# Designing a minibinder for a sigma factor-like protein

The target is a sigma factor-like helix-turn-helix DNA-binding protein from Rhizobium radiobacter, possibly just one domain of it. The site spans strands bearing nonpolar and charged side chains, together with nearby loops and helices.

Target sequence: MSLGEVIQFRDGSYDVRAIVDNRYVIRLRNRKTGTETYEIWTSEQRDEFDRNQSRTIDVEDRACQIYERHLGKETYANLGREYGISKERVRQICVRQARKAKAAKG

Starting binder, 88 residues: SPLREERDELLPLVMRIIDRALERLERRLEEHGPGIKLDEELFERLWNEVAREIKREARNYPEYQEEILRLGREFFRELFEAVVREYQ

Predicted structure:
Amino acid sequence: MSLGEVIQFRDGSYDVRAIVDNRYVIRLRNRKTGTETYEIWTSEQRDEFDRNQSRTIDVEDRACQIYERHLGKETYANLGREYGISKERVRQICVRQARKAKAAKG
Amino acid sequence: SPLREERDELLPLVMRIIDRALERLERRLEEHGPGIKLDEELFERLWNEVAREIKREARNYPEYQEEILRLGREFFRELFEAVVREYQ
Repeated sequence: MSLGEVIQFRDGSYDVRAIVDNRYVIRLRNRKTGTETYEIWTSEQRDEFDRNQSRTIDVEDRACQIYERHLGKETYANLGREYGISKERVRQICVRQARKAKAAKG
Repeated sequence: SPLREERDELLPLVMRIIDRALERLERRLEEHGPGIKLDEELFERLWNEVAREIKREARNYPEYQEEILRLGREFFRELFEAVVREYQ
């Protein structure tokens, strides 16, 4: 199991923190509120969850979400873990979004 | 079995404790960077803090404490090494 792999879905994300006896310790994050819950899932529960969630998010919506959360004081490292990208990539996204925000005011 | 079920209730709590400890470390690394040495001494100090929190959460389940601490240390090591790789 790869540490740091984050599964994105419409209403949030999750990643596997540990595997014990064919069970998954899951960190589940609500995208709207930023809250995290920790659960333990069987593989069947994980498969069912994946089937029941919309997986597609638009690339621009992701960038906007990242930028808004950074303005709300979340670190580049935390956002990188949440969205499955490097902290440097998060920083680049935030710079780009700040430029867009400045241009829209003009 | 009932024993496995009680362990499964503790593991999410253990992982939350570990993740919070490493998030605090990462915040310090982003704020203070090169002044922090990511070595075995730091690992042991942070693990001792984490282990105390885990023992508190597992105080009502003494028969699981040894196993939960062993698993927690393994998980903490893996995640600590991931932080080292990210910040080297």

All structures and binding outcomes here come from computational prediction rather than measurement.

Initially, the binder's first helix lies against target Val20, Val25, Tyr38 and Ile40 and forms salt bridges around them, while its third helix reaches target Leu3, Ala18, Val20 and Lys87. Each candidate carries mutations in the binder and is compared with its parent, the best design so far, called the incumbent.

## Threonine in place of Glu86

Threonine in place of Glu86 is predicted to be neutral. The third-helix glutamate only grazes target Ala77 and Lys87. Threonine rests against that lysine, and binder Arg4 gains a salt bridge to target Asp21, but the starting design remains the incumbent.

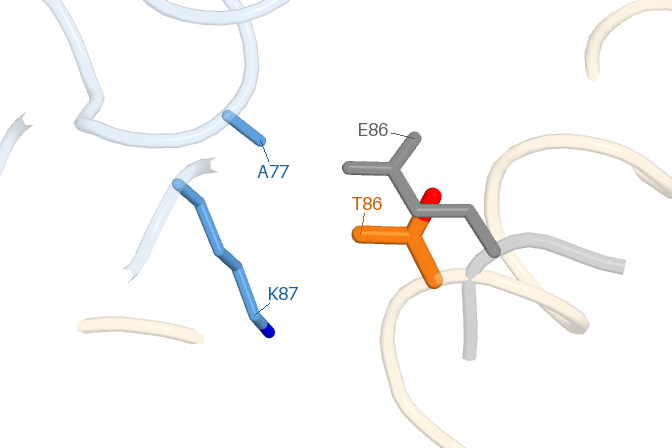
Threonine in place of Glu86 near target Ala77 and Lys87, with the old side chain gray, the new one orange and target residues blue. These views use one predicted model apiece and draw its polar contacts as dashes; only those that persist from model to model count as bonds in the text.

## Isoleucine in place of Arg16, histidine in place of Glu23

With isoleucine and histidine at positions 16 and 23, the candidate ranks far lower and has no reliable placement on the target. In the incumbent's first helix, Arg16 lies against target Tyr38 and Glu23 pairs with target Arg27. Losing either interaction could be responsible.

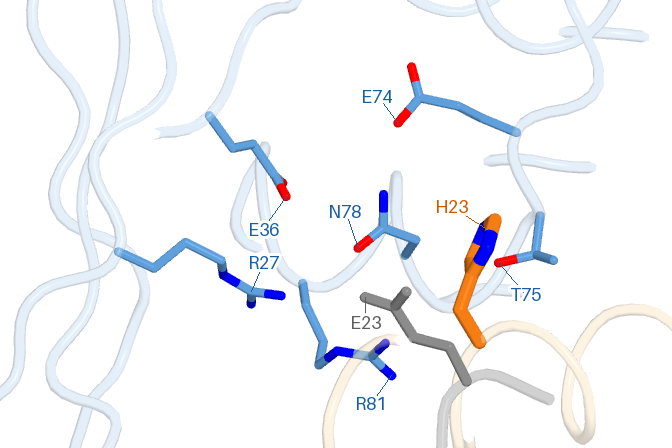
Histidine in place of Glu23, with target Arg27, Glu36 and Arg81.

## Isoleucine in place of Asp8, valine in place of Pro12

Introducing Ile8 and Val12 into the first helix is expected to hurt. Isoleucine keeps aspartate's contact with target Ile40 but cannot form its salt bridge to target Arg23, a plausible cost. Valine trades target Glu39 for Ile40, and binder Asp19 stops packing against target Tyr38.

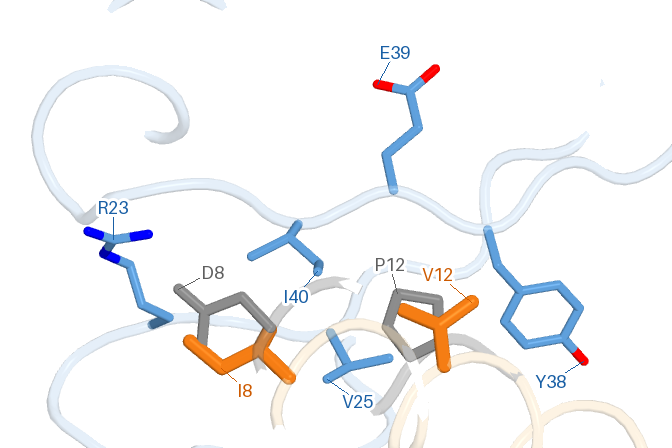
Isoleucine and valine in place of Asp8 and Pro12, with target Arg23, Tyr38 and Ile40.

## Leucine in place of Pro12

Leucine in place of Pro12 is predicted to be beneficial, giving a new incumbent. It retains proline's contacts with target Tyr38 and Glu39 and also reaches Ile40. Fuller nonpolar packing may explain the gain, and leucine generally suits a helix better than proline.

Elsewhere, binder Leu11 shifts from target Val20 to Ile40, binder Glu86 pairs with target Arg81, and binder Glu23 loses its salt bridge to target Arg27.

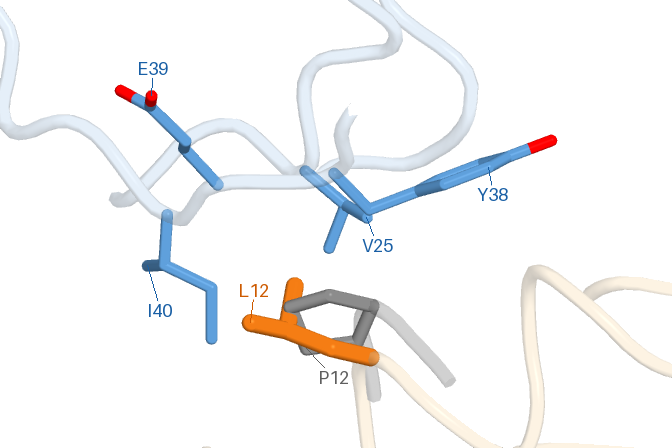
Leucine in place of Pro12, with target Tyr38, Glu39 and Ile40.

## Aspartate in place of Met15, methionine in place of Phe75

The predicted effect of Asp15 with Met75 is strongly negative, and no dependable complex emerges. The original Met15 covers target Arg17, Val25 and Tyr38, while third-helix Phe75 covers target Ala18 and Val20. Burying a charge is probably costly, though losing the aromatic ring may also matter.

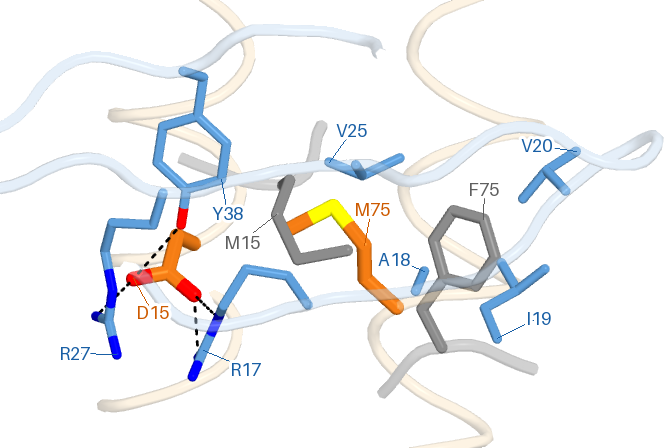
Aspartate and methionine in place of Met15 and Phe75, with target Ala18, Val20, Val25 and Tyr38.

## Tyrosine in place of Leu12, phenylalanine in place of Arg16

Tyr12 and Phe16 together are predicted to be highly deleterious, leaving the binder's position uncertain. Both replaced residues touch target Tyr38, so rings on successive helical turns may crowd it.

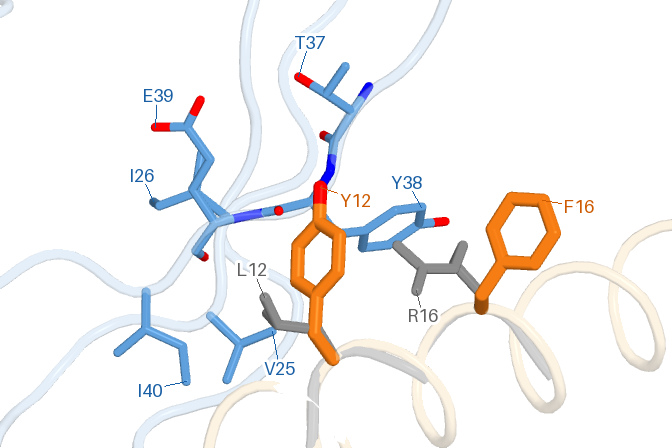
Tyrosine and phenylalanine in place of Leu12 and Arg16, overlaid on the earlier pose beside target Tyr38 and Ile40.

## Histidine in place of Arg4

Histidine in place of Arg4 ranks about level, and the incumbent stays. Arginine, early in the first helix, sits near the similarly charged target Arg23, whereas histidine makes no lasting contact. Any relief seems small, or is offset as binder Glu23 approaches target Glu36.

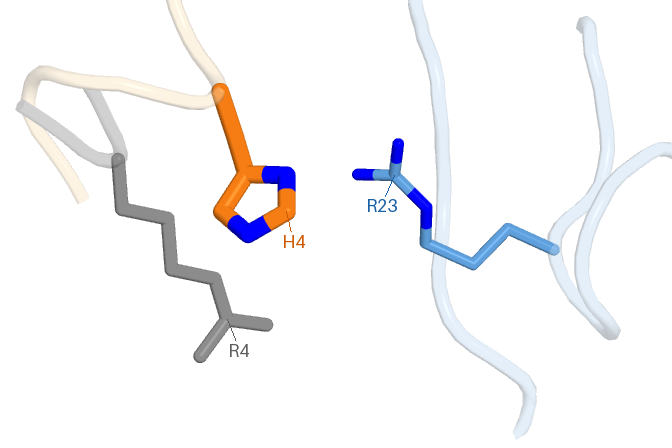
Histidine in place of Arg4, with target Arg23.

## Phenylalanine in place of Leu12, aspartate in place of Glu78

Combining Phe12 with Asp78 is expected to hurt greatly, and the binder cannot be placed with confidence. Its Leu12 fits against target Tyr38, Glu39 and Ile40, whereas Glu78 has no persistent partner. The bulky ring is therefore the likelier cause, although it is not tested alone.

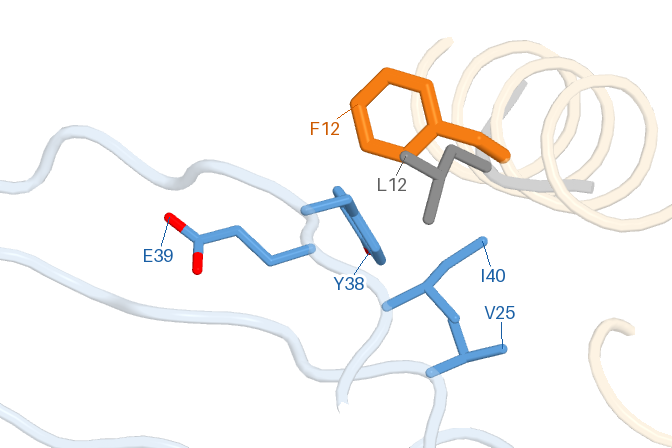
Phenylalanine in place of Leu12, with target Tyr38, Glu39 and Ile40.

## Tryptophan in place of Leu12, glutamate in place of Asp19

The candidate carrying Trp12 and Glu19 ranks much lower, with no clear binding arrangement. Tryptophan may overfill leucine's space. Binder Asp19 forms salt bridges with target Arg17 and Arg27 and a hydrogen bond to target Tyr38, a geometry that the longer glutamate might disturb despite having the same charge.

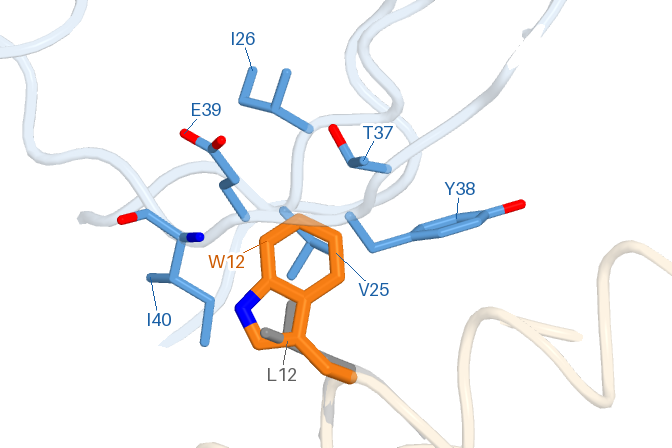
Tryptophan in place of Leu12, overlaid on the earlier pose beside target Val25, Tyr38 and Ile40.

## Proline in place of Glu78, lysine in place of Arg85

Pro78 with Lys85 has a positive predicted effect, and both mutations carry forward. Neither original third-helix residue holds a steady target contact, nor does the new lysine. Proline, however, settles against target Leu3, suggesting that a nonpolar contact with this loop outweighs proline's usual cost in a helix.

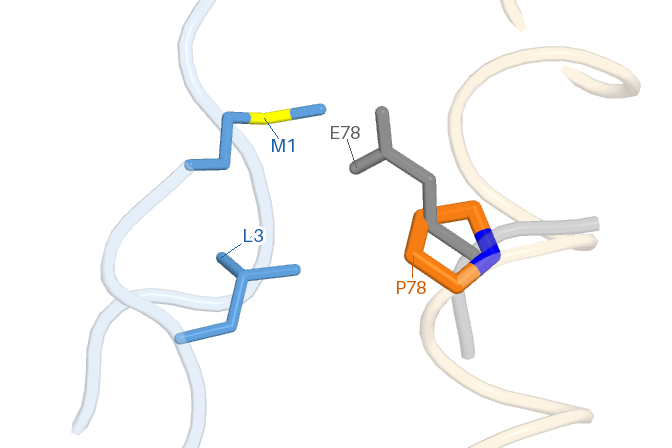
Proline in place of Glu78, with target Met1 and Leu3.

## Lysine in place of Arg20, phenylalanine in place of Tyr64

Lys20 and Phe64 leave the ranking essentially unchanged and are not kept. These conservative mutations, in the first and third helices, affect positions that do not consistently touch the target before or after.

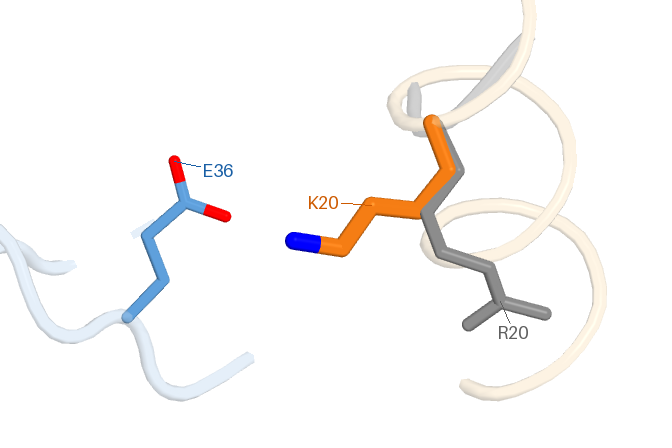
Lysine in place of Arg20 near target Glu36, with the old binder overlaid on the new pose.

## Isoleucine in place of Leu11, phenylalanine in place of Met15

Pairing Ile11 with Phe15 is predicted to be deleterious. Leucine rests on target Ile40, but isoleucine only brushes it and target Val20 and Val25. Phenylalanine keeps methionine's partners and adds target Ala18. The rigid ring may loosen neighbouring packing even as it extends its own.

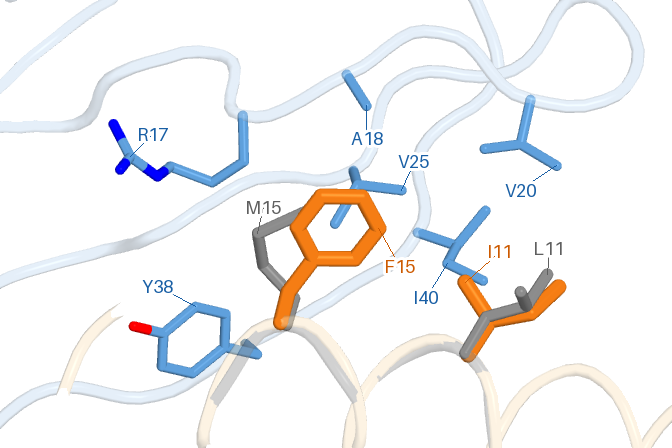
Isoleucine and phenylalanine in place of Leu11 and Met15 near target Ala18, Val25 and Ile40, with the old binder overlaid on the new pose.

## Methionine in place of Arg16, leucine in place of Asp19

With Met16 and Leu19, the predicted effect is sharply negative, and the complex is unresolved. Leucine cannot reproduce aspartate's polar bonds to target Arg17, Arg27 and Tyr38. Altering binder Arg16, which leans on the same tyrosine, may add to the cost.

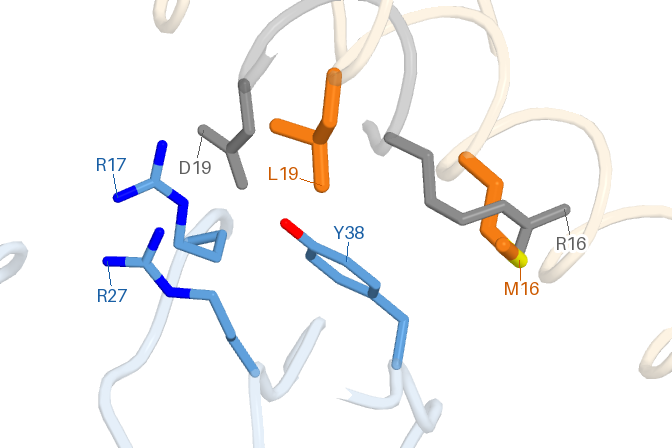
Methionine and leucine in place of Arg16 and Asp19, with target Arg17, Arg27 and Tyr38.

## Lysine in place of Arg4, alanine in place of Pro78

The candidate with Lys4 and Ala78 ranks lower. Lysine preserves the positive charge near target Arg23, while the small alanine loses proline's contact with target Leu3. This supports, without isolating, a role for packing against that loop.

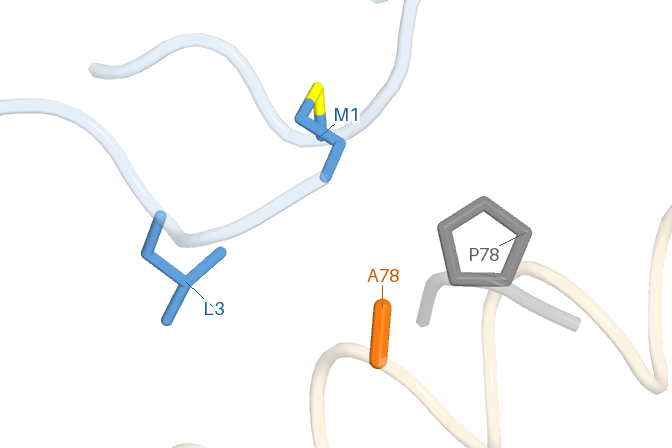
Alanine in place of Pro78, with target Met1 and Leu3.

## Asparagine in place of Asp8, phenylalanine in place of Met15

Asn8 alongside Phe15 is expected to hurt severely. Uncharged asparagine still touches target Ile40 but forfeits the salt bridge to target Arg23. Phenylalanine again adds target Ala18, and binder position 11 again loses its packing on target Ile40. The drop exceeds that of the earlier Phe15 candidate, hinting that the charge at position 8 matters.

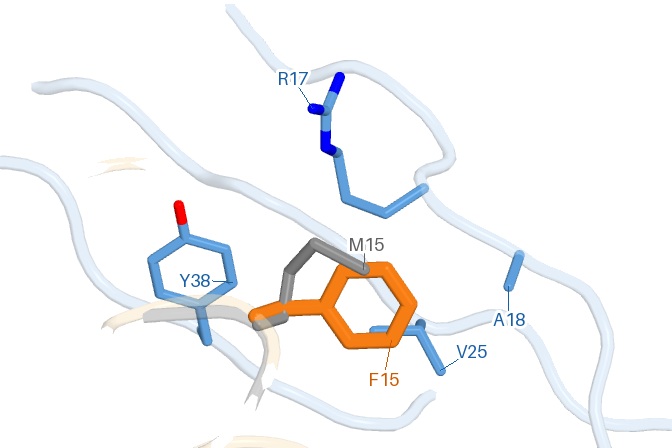
Phenylalanine in place of Met15 near target Arg17, Ala18, Val25 and Tyr38, with the old binder overlaid on the new pose.

## Tryptophan in place of Asp19

Tryptophan in place of Asp19 is predicted to be strongly deleterious, with no trustworthy bound structure. Here a mutation at position 19 is enough on its own. Aspartate's short, charged side chain probably fits among target Arg17, Arg27 and Tyr38 in a way that a large, uncharged ring cannot.

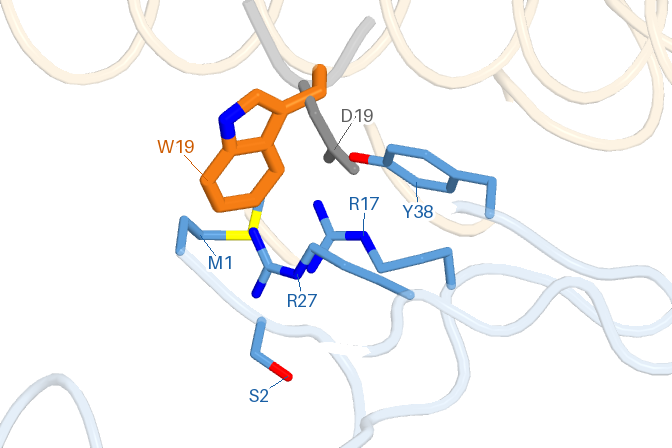
Tryptophan in place of Asp19, with target Arg17, Arg27 and Tyr38.

## Isoleucine in place of Leu11, leucine in place of Ala82

Ile11 with Leu82 is expected to help, and this candidate becomes the incumbent. Isoleucine holds target Ile40 and adds Val20, while third-helix Leu82 reaches target Leu3, which alanine does not steadily touch. Either nonpolar gain could contribute. Ile11 packs less well beside Phe15, so its fit appears to depend on its neighbours.

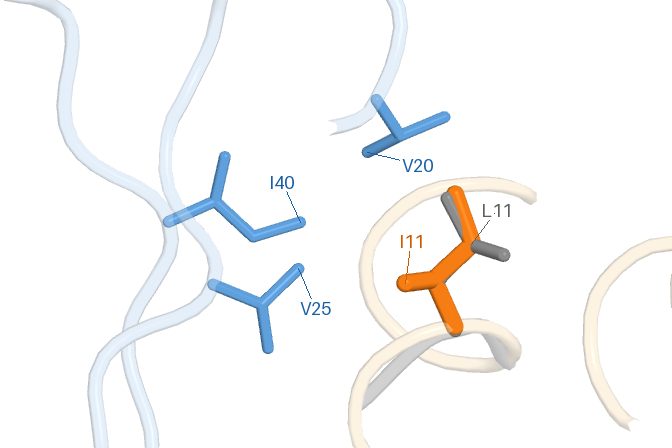
Isoleucine in place of Leu11 near target Val20, Val25 and Ile40, with the old binder overlaid on the new pose.

## Phenylalanine in place of Leu12 and Leu79

Phenylalanine at both 12 and 79 ranks far lower. The first ring keeps leucine's partners, and the second adds target Leu3 to a contact with target Arg17. However, binder Ile11, Met15 and Asp19 lose packing against target Ile40, Val25 and Tyr38, respectively. The extra bulk may prop the first helix away from the strands.

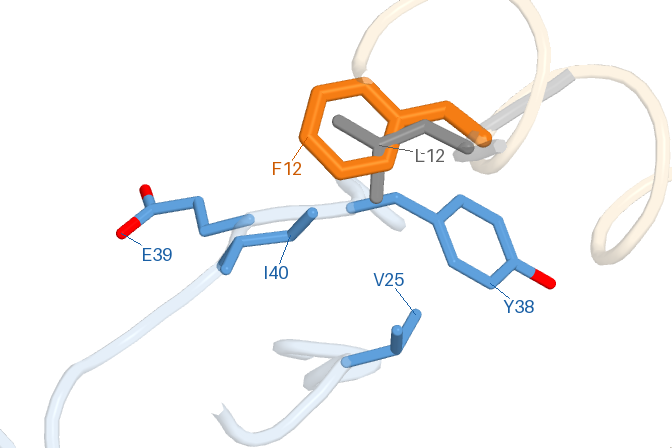
Phenylalanine in place of Leu12, with target Val25, Tyr38, Glu39 and Ile40.

## Glutamine in place of Arg4, aspartate in place of Glu66

Gln4 with Asp66 is predicted to be neutral, so the incumbent stands. Glutamine removes a positive charge near target Arg23 and scarcely meets that residue, while third-helix position 66 has no stable target contact in either form. Again, the like-charge pairing seems to cost little.

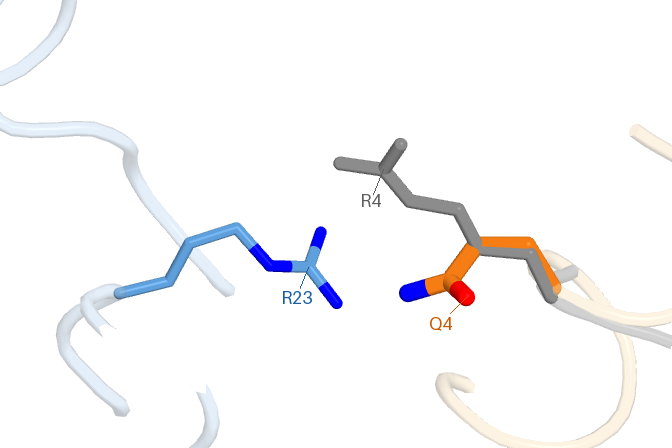
Glutamine in place of Arg4, with target Arg23.

## The final design and what the target wants

The best design has isoleucine in place of Leu11, leucine in place of Pro12, proline in place of Glu78, leucine in place of Ala82 and lysine in place of Arg85. It ranks far higher than the start, and its interface is predicted with confidence.

Final sequence: SPLREERDELILLVMRIIDRALERLERRLEEHGPGIKLDEELFERLWNEVAREIKREARNYPEYQEEILRLGREFFRPLFELVVKEYQ

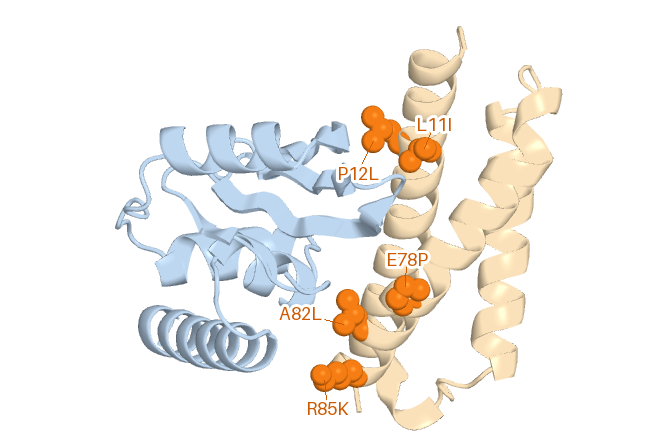
The final complex, with the target pale blue, the binder pale orange and side chains that differ from the start as orange spheres.

The predictions favor a first helix that lays medium-sized nonpolar side chains, Ile11, Leu12 and Met15, across target Val20, Val25, Tyr38 and Ile40. Only Leu12 shows its benefit as a lone mutation. Short acidic side chains flank this patch: binder Asp8 pairs with target Arg23, and binder Asp19 engages target Arg17, Arg27 and Tyr38.

On the third helix, they favor nonpolar cover, with binder Phe75 on target Ala18 and Val20, and binder Pro78 and Leu82 on target Leu3. Binder positions 4, 20, 64, 66 and 86 appear more tolerant.

The predictions argue against replacing binder Asp19 and, on evidence from paired mutations only, against aromatic rings at 12 or 15, a charge at 15, loss of the charge at 8, or replacement of Arg16. Added nonpolar contact is expected to help when it leaves the central packing and the aspartate salt bridges intact.